# Side chains at the interface: a minibinder for a universal stress protein

The target is a nucleotide-binding universal stress protein of the UspA family, from Bacillales; its sequence here may represent a single domain. The site spans helices and loops, with a cluster of aromatic side chains bordered by polar and acidic ones.

Target sequence: MGKHILVPIDGSKHALHALEEAAEMAKAFGEKVILLNVQYDFDTFNTRRFFSREQVEEYRKEMSEEALASAIEELRGYGVEFDVKVRVGSPKKEILSEAKEQNVRCIAMGSRGMGAVRGTVLGSVSHGVLYESPCPVMVIPECK

Starting minibinder, 82 residues: HPPPVKIKHEFLGLYKIRIEMENAKGEVKVFYVEGDDGEEFMQNAHEVVATYLVENVEPSPEAAQIGKDAFEEIEKELRARE

All structures and binding effects described here are computed predictions, and none has been measured.

The binder approaches with two helices. Helix 1 runs past target Tyr40, Phe42, Asn46 and Phe50, while helix 2 extends from target Phe50 and Phe51 toward Tyr59, Met63 and Glu66. Each variant introduces mutations into the template, meaning the best binder so far, and is compared with it.

## 1. Ala50 to Gln, Ala63 to Ser and Glu82 to Met

For these three mutations together, the model expects binding to fall sharply. In the template, binder Ala50 rests against target Asn46 and Thr47, binder Ala63 meets target Phe50, and the binder's terminal Glu82 hydrogen-bonds to target Tyr40. The variant cannot be placed reliably on the target. Crowding at the alanine sites is plausible, but no single mutation can be blamed.

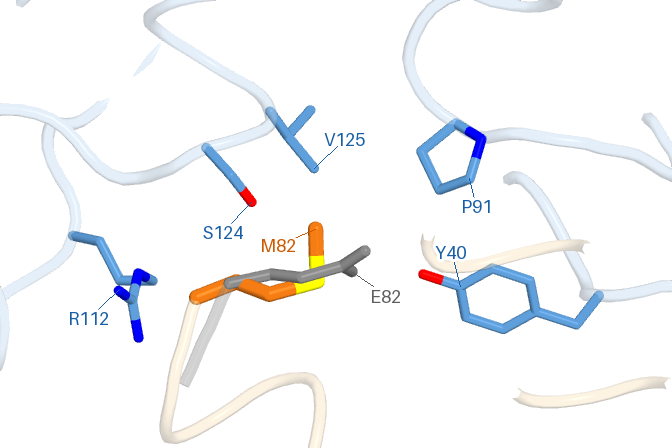
Glu82 to Met, overlaid on the template's pose near target Tyr40, Ser124 and Val125, with the old side chain gray, the new one orange and target residues blue. Here and below, any dashes link polar atoms that lie close in one sampled model; the discussion ignores those that don't recur across predictions.

## 2. Glu75 to Met

Predicted affinity after Glu75 to Met stands about level with that of the template, which is retained. On helix 2, glutamate lies against target Tyr40 and Met63 and hydrogen-bonds to target Tyr59. Methionine keeps the packing without that bond. The pose also shifts, adding hydrogen bonds from the binder's backbone to target Tyr40, which may compensate.

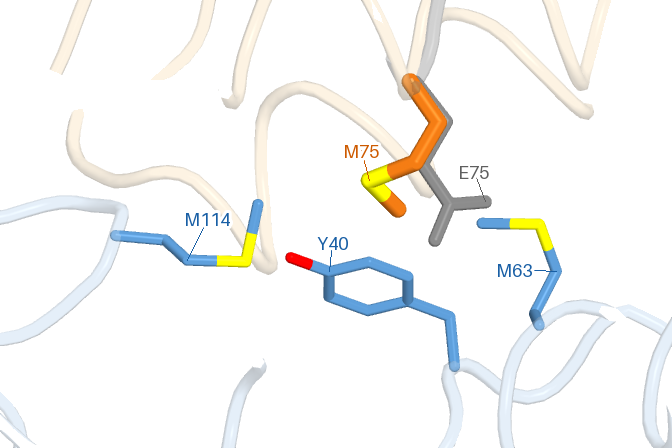
Glu75 to Met near target Tyr40, Met63 and Met114, with the template overlaid on the new pose.

## 3. Gly67 to Trp

There is reason to expect that Gly67 to Trp makes binding neither stronger nor weaker. This helix 2 glycine only grazes target Phe51, whereas tryptophan reaches target Phe42, Phe51 and Tyr59. However, binder Phe71 loses its contacts with the latter two, so one ring seems merely to take over from another. Glycine stays.

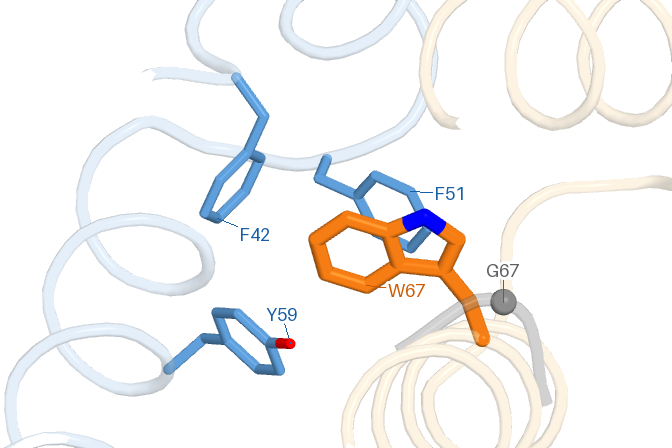
Gly67 to Trp beside target Phe42, Phe51 and Tyr59.

## 4. Lys76 to Arg

What Lys76 to Arg does, basically, is boost predicted binding. Both side chains reach from helix 2 to touch target Met63 and form a salt bridge with target Glu66. Arginine also lies against that glutamate, and a like-charge approach between binder Glu72 and target Glu66 disappears. The broad guanidinium group may suit this acidic edge better. The variant becomes the template.

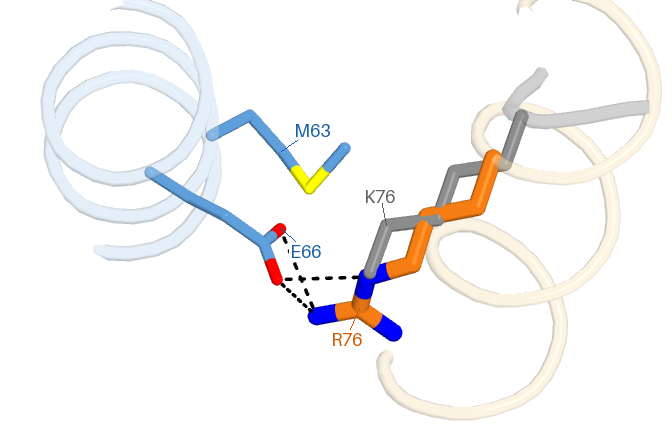
Lys76 to Arg beside target Met63 and Glu66.

## 5. Leu53 to Phe

For Leu53 to Phe, the model expects binding to fall. Either residue on helix 1 contacts target Phe50 and Phe51, but with phenylalanine, binder Ala50 loses target Thr47 and binder Val54 loses target Phe50. The larger, stiffer ring probably holds its neighbours off the surface, and leucine is kept.

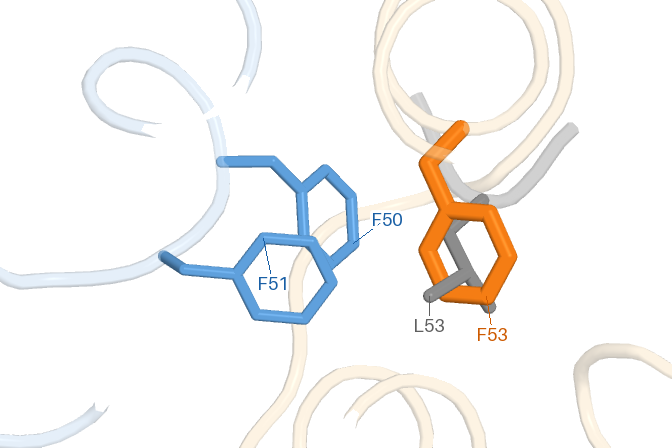
Leu53 to Phe next to target Phe50 and Phe51.

## 6. Lys68 to Arg

Computed affinity after Lys68 to Arg stands below that of the template, so lysine stays. Both residues lie along target Tyr59 from helix 2 and pair with target Glu62. Farther away, binder Glu39 loses target Gly89, and binder Arg79 loses its hydrogen bond to the backbone of target Val38. The local contacts do not explain the decline.

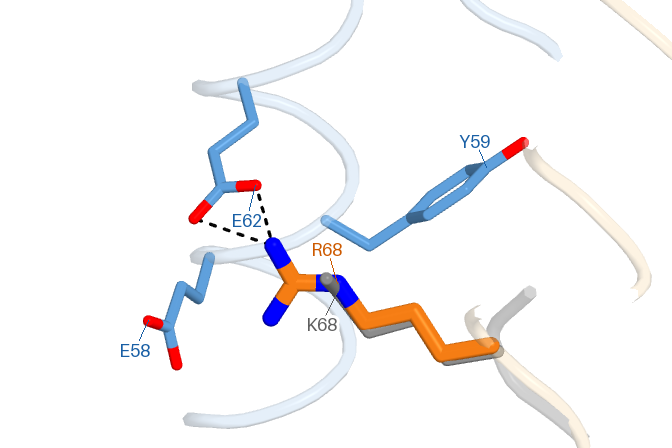
Lys68 to Arg with target Glu58, Tyr59 and Glu62.

## 7. His46 to Ile

There is reason to expect that His46 to Ile makes binding stronger. This helix 1 position contacts target Phe42 before and after, and a wholly nonpolar side chain may suit that ring better than a polar imidazole does. Binder Arg79 also trades its hydrogen bond to the backbone of target Val38 for bonds to the backbone of target Asp10 and Met63, which could contribute. Ile46 is carried forward.

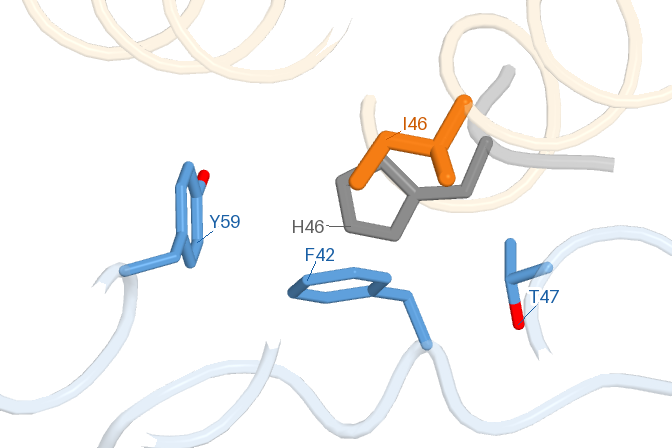
His46 to Ile among target Phe42, Thr47 and Tyr59.

## 8. Glu75 to Ser

What Glu75 to Ser does in the model is greatly reduce binding. Serine only brushes target Tyr40, Tyr59 and Met63, giving up both the packing and the hydrogen bond of glutamate. Since methionine is tolerated without that bond, the likelier problem is that serine is too short to fill the space. The template is unchanged.

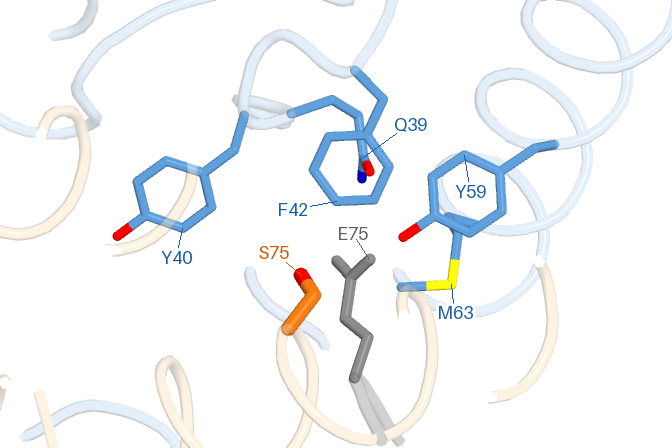
Glu75 to Ser amid target Gln39, Tyr40, Phe42, Tyr59 and Met63.

## 9. Phe71 to Leu

For Phe71 to Leu, the model expects binding to rise. Phenylalanine on helix 2 contacts target Phe42, Phe51 and Tyr59, while leucine retains only the tyrosine. The contacts alone do not account for the gain, although a smaller side chain might settle among the rings with less strain. Leu71 enters the template.

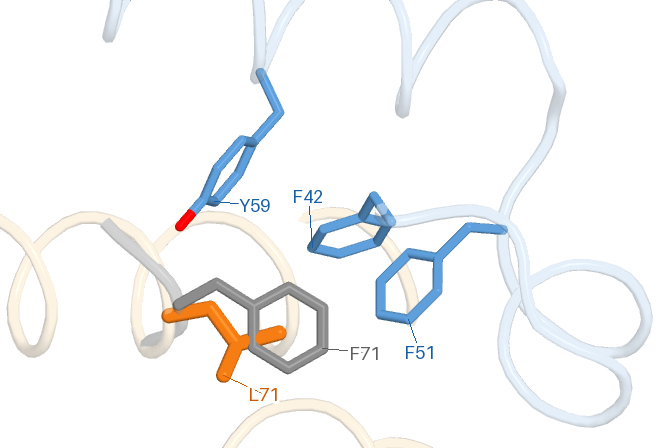
Phe71 to Leu facing target Phe42, Phe51 and Tyr59.

## 10. Glu72 to Lys

Modelled affinity after Glu72 to Lys stands roughly level with that of the template. The helix 2 position keeps its contacts with target Tyr59 and Met63, and a like-charge approach to target Glu62 becomes a salt bridge. Meanwhile binder Lys68 loses its own bridge to that glutamate, so the two lysines may be competing for one partner. This variant is not adopted.

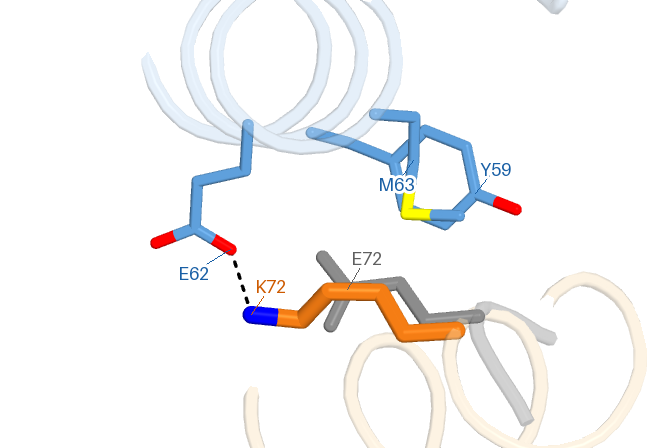
Glu72 to Lys beside target Tyr59, Glu62 and Met63.

## 11. Glu39 to Gln, Ala63 to Lys and Arg76 to Lys

There is reason to expect that this combination makes binding much weaker. In the template, binder Glu39 hydrogen-bonds to target Ser90, binder Ala63 sits against target Phe50, and binder Arg76 pairs with target Glu66. The variant yields no trustworthy pose and is dropped. It undoes the favourable mutation of variant 4 and puts a long, charged residue at a small nonpolar contact, but the individual effects cannot be separated.

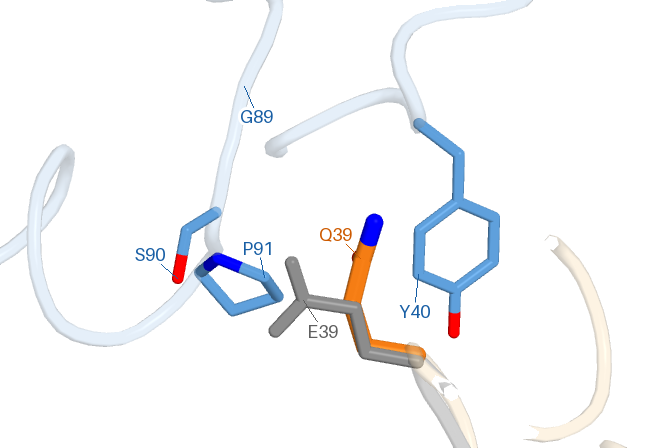
Glu39 to Gln, overlaid on the template's pose near target Tyr40, Gly89, Ser90 and Pro91.

## 12. Gln43 to Ala

What Gln43 to Ala does, basically, is reduce predicted binding. This helix 1 glutamine only skims target Asp41, and alanine makes no lasting contact, so direct interactions explain little. The cost may be indirect: binder Val54 loses target Asn46 and binder Arg79 loses target Asp10 and Gly11, even as binder Tyr15 gains backbone partners on the target. Glutamine remains.

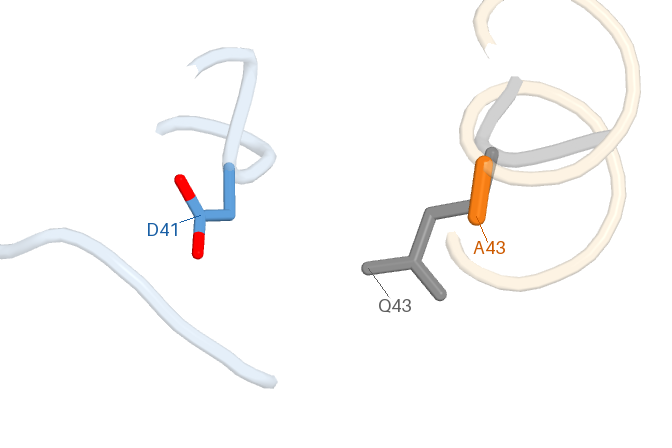
Gln43 to Ala near target Asp41.

## 13. Leu53 to Phe, Glu75 to Gln and Arg79 to Ala

For this trio, the model expects binding to fall steeply, and the template stands. Binder Phe53, already unfavourable alone, here lacks leucine's contact with target Phe51. Binder Gln75 preserves glutamate's contacts and adds a hydrogen bond to target Gln39. On helix 2, Ala79 cannot reproduce arginine's bonds to the backbone of target Asp10 and Met63. That loss is a plausible contributor, though it is not tested alone.

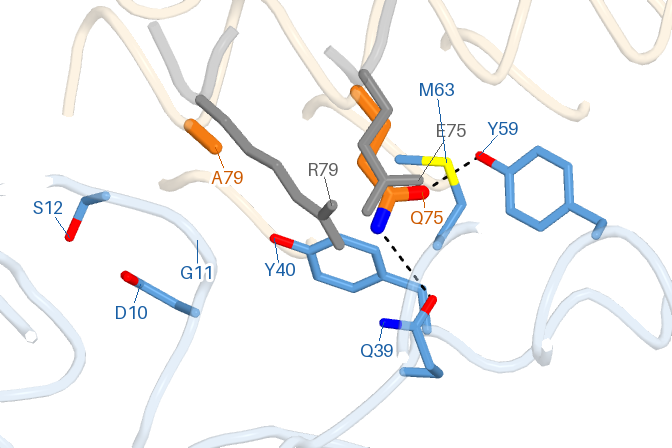
Arg79 to Ala and Glu75 to Gln with target Asp10, Gly11, Ser12, Gln39, Tyr40, Tyr59 and Met63.

## 14. Glu39 to Gln

Predicted affinity after Glu39 to Gln stands far below that of the template. Glutamine on helix 1 still touches target Tyr40, Ser90 and Pro91, but the hydrogen bond to the serine is gone, and binder Leu71 loses target Tyr59. A carboxylate accepts hydrogen bonds more strongly than an amide, which may be why so modest a change matters. This mutation could also explain much of variant 11. Glutamate stays.

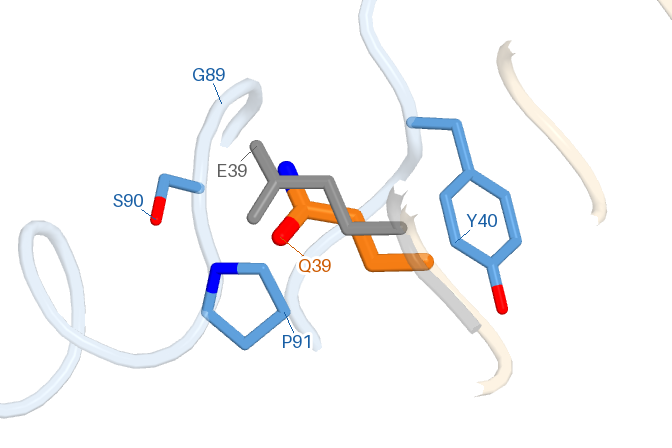
Glu39 to Gln beside target Tyr40, Gly89, Ser90 and Pro91.

## 15. Ala50 to Tyr

There is reason to expect that Ala50 to Tyr makes binding far weaker. Alanine's methyl group fits against target Asn46 and Thr47, and with tyrosine the model finds no dependable arrangement of the complex. Helix 1 probably passes too close here to admit a large residue, a reading consistent with glutamine in variant 1. Alanine is retained.

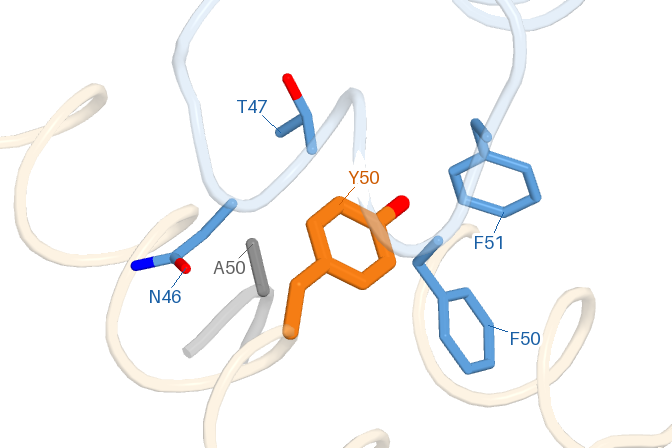
Ala50 to Tyr with target Asn46, Thr47, Phe50 and Phe51.

## 16. Glu47 to Asp, Lys68 to Leu and Glu72 to Lys

What these mutations do together is boost predicted binding. On helix 1, the shorter Asp47 gives up hydrogen bonds to target Thr44 and Asn46. Binder Leu68 abandons the salt bridge with target Glu62, keeps target Gln55 and Tyr59, and adds target Phe42 and Phe51. Binder Lys72 and Arg76 now both pair with target Glu62, and helix 2 gains hydrogen bonds to target Gln55.

Comparison with variant 10 suggests a division of labour, in which leucine covers the aromatic cluster and frees the glutamate for Lys72. The gain nevertheless belongs to the set, and all three mutations are carried forward.

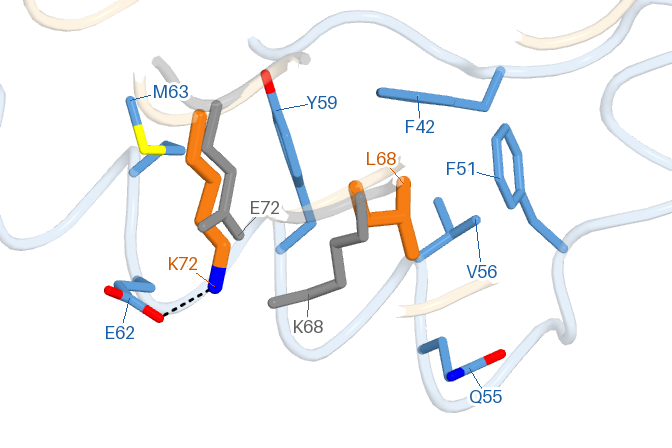
Lys68 to Leu and Glu72 to Lys among target Phe42, Phe51, Gln55, Tyr59, Glu62 and Met63.

## 17. Val54 to Asn

For Val54 to Asn, the model expects binding to hold. Valine on helix 1 contacts target Asn46, Arg49 and Phe50. Asparagine loses the arginine but hydrogen-bonds to the side chain and backbone of target Asn46. Those bonds may only repay the lost packing and the cost of stripping water from an amide. The template keeps valine.

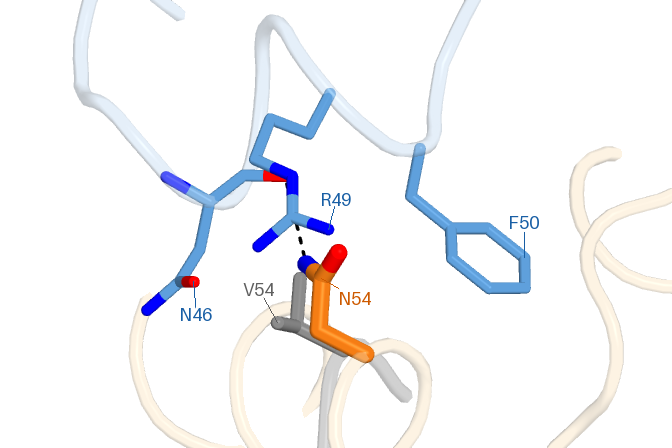
Val54 to Asn next to target Asn46, Arg49 and Phe50.

## 18. Met42 to Ile

Computed affinity after Met42 to Ile stands about level with that of the template. Both side chains lean on target Tyr40 from helix 1, suggesting that either nonpolar shape covers the ring adequately. Methionine stays.

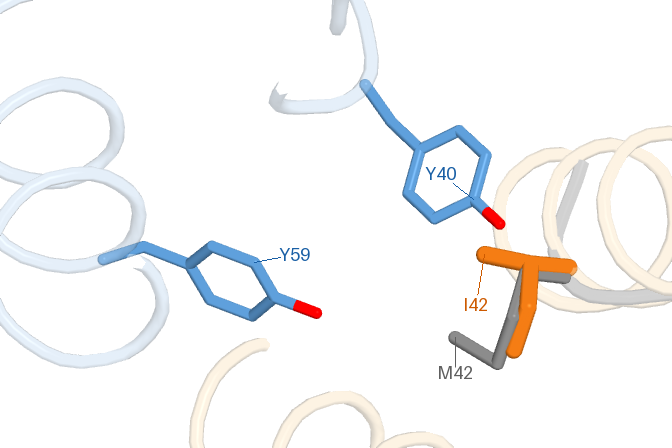
Met42 to Ile near target Tyr40 and Tyr59.

## The best design and what the target wants

Variant 16 is the best overall, with a confidently modelled interface and predicted binding far better than that of the start. It carries His46 to Ile, Glu47 to Asp, Lys68 to Leu, Phe71 to Leu, Glu72 to Lys and Lys76 to Arg.

Final sequence: HPPPVKIKHEFLGLYKIRIEMENAKGEVKVFYVEGDDGEEFMQNAIDVVATYLVENVEPSPEAAQIGLDALKEIERELRARE

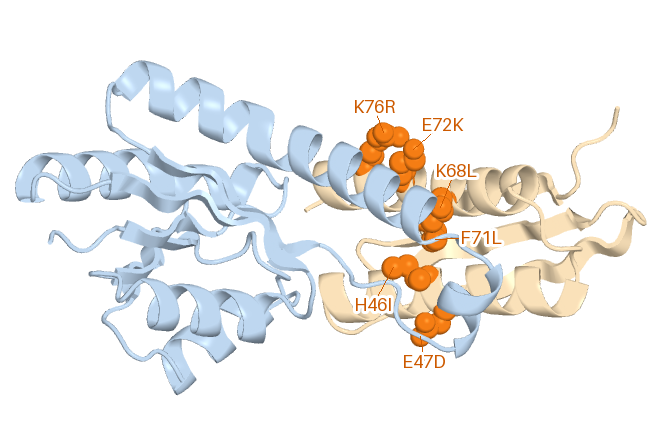
The whole final complex, with the target pale blue, the binder pale orange and side chains that differ from the start as orange spheres.

The predictions favour aliphatic side chains against the target's aromatic cluster: isoleucine at binder position 46, leucine at 53 and 71, and methionine or isoleucine at 42. Leucine at 68 is favoured as part of a set with Asp47 and Lys72. Binder position 75 appears to need the reach of glutamate or methionine, while position 50 appears to need a residue as small as alanine.

Around this core, the predictions favour well-placed charges. Binder Glu39 accepts a hydrogen bond from target Ser90, and binder Lys72 and Arg76 face the acidic edge formed by target Glu62 and Glu66. Binder Gln43 is worth keeping, as is Arg79 against the target backbone, though the evidence for the arginine is less direct.

The changes to avoid, on these predictions, are adding bulk at binder positions 50 and 53, placing arginine at 68, cutting back the side chains at 43 and 75, and replacing the carboxylate at 39 with an amide.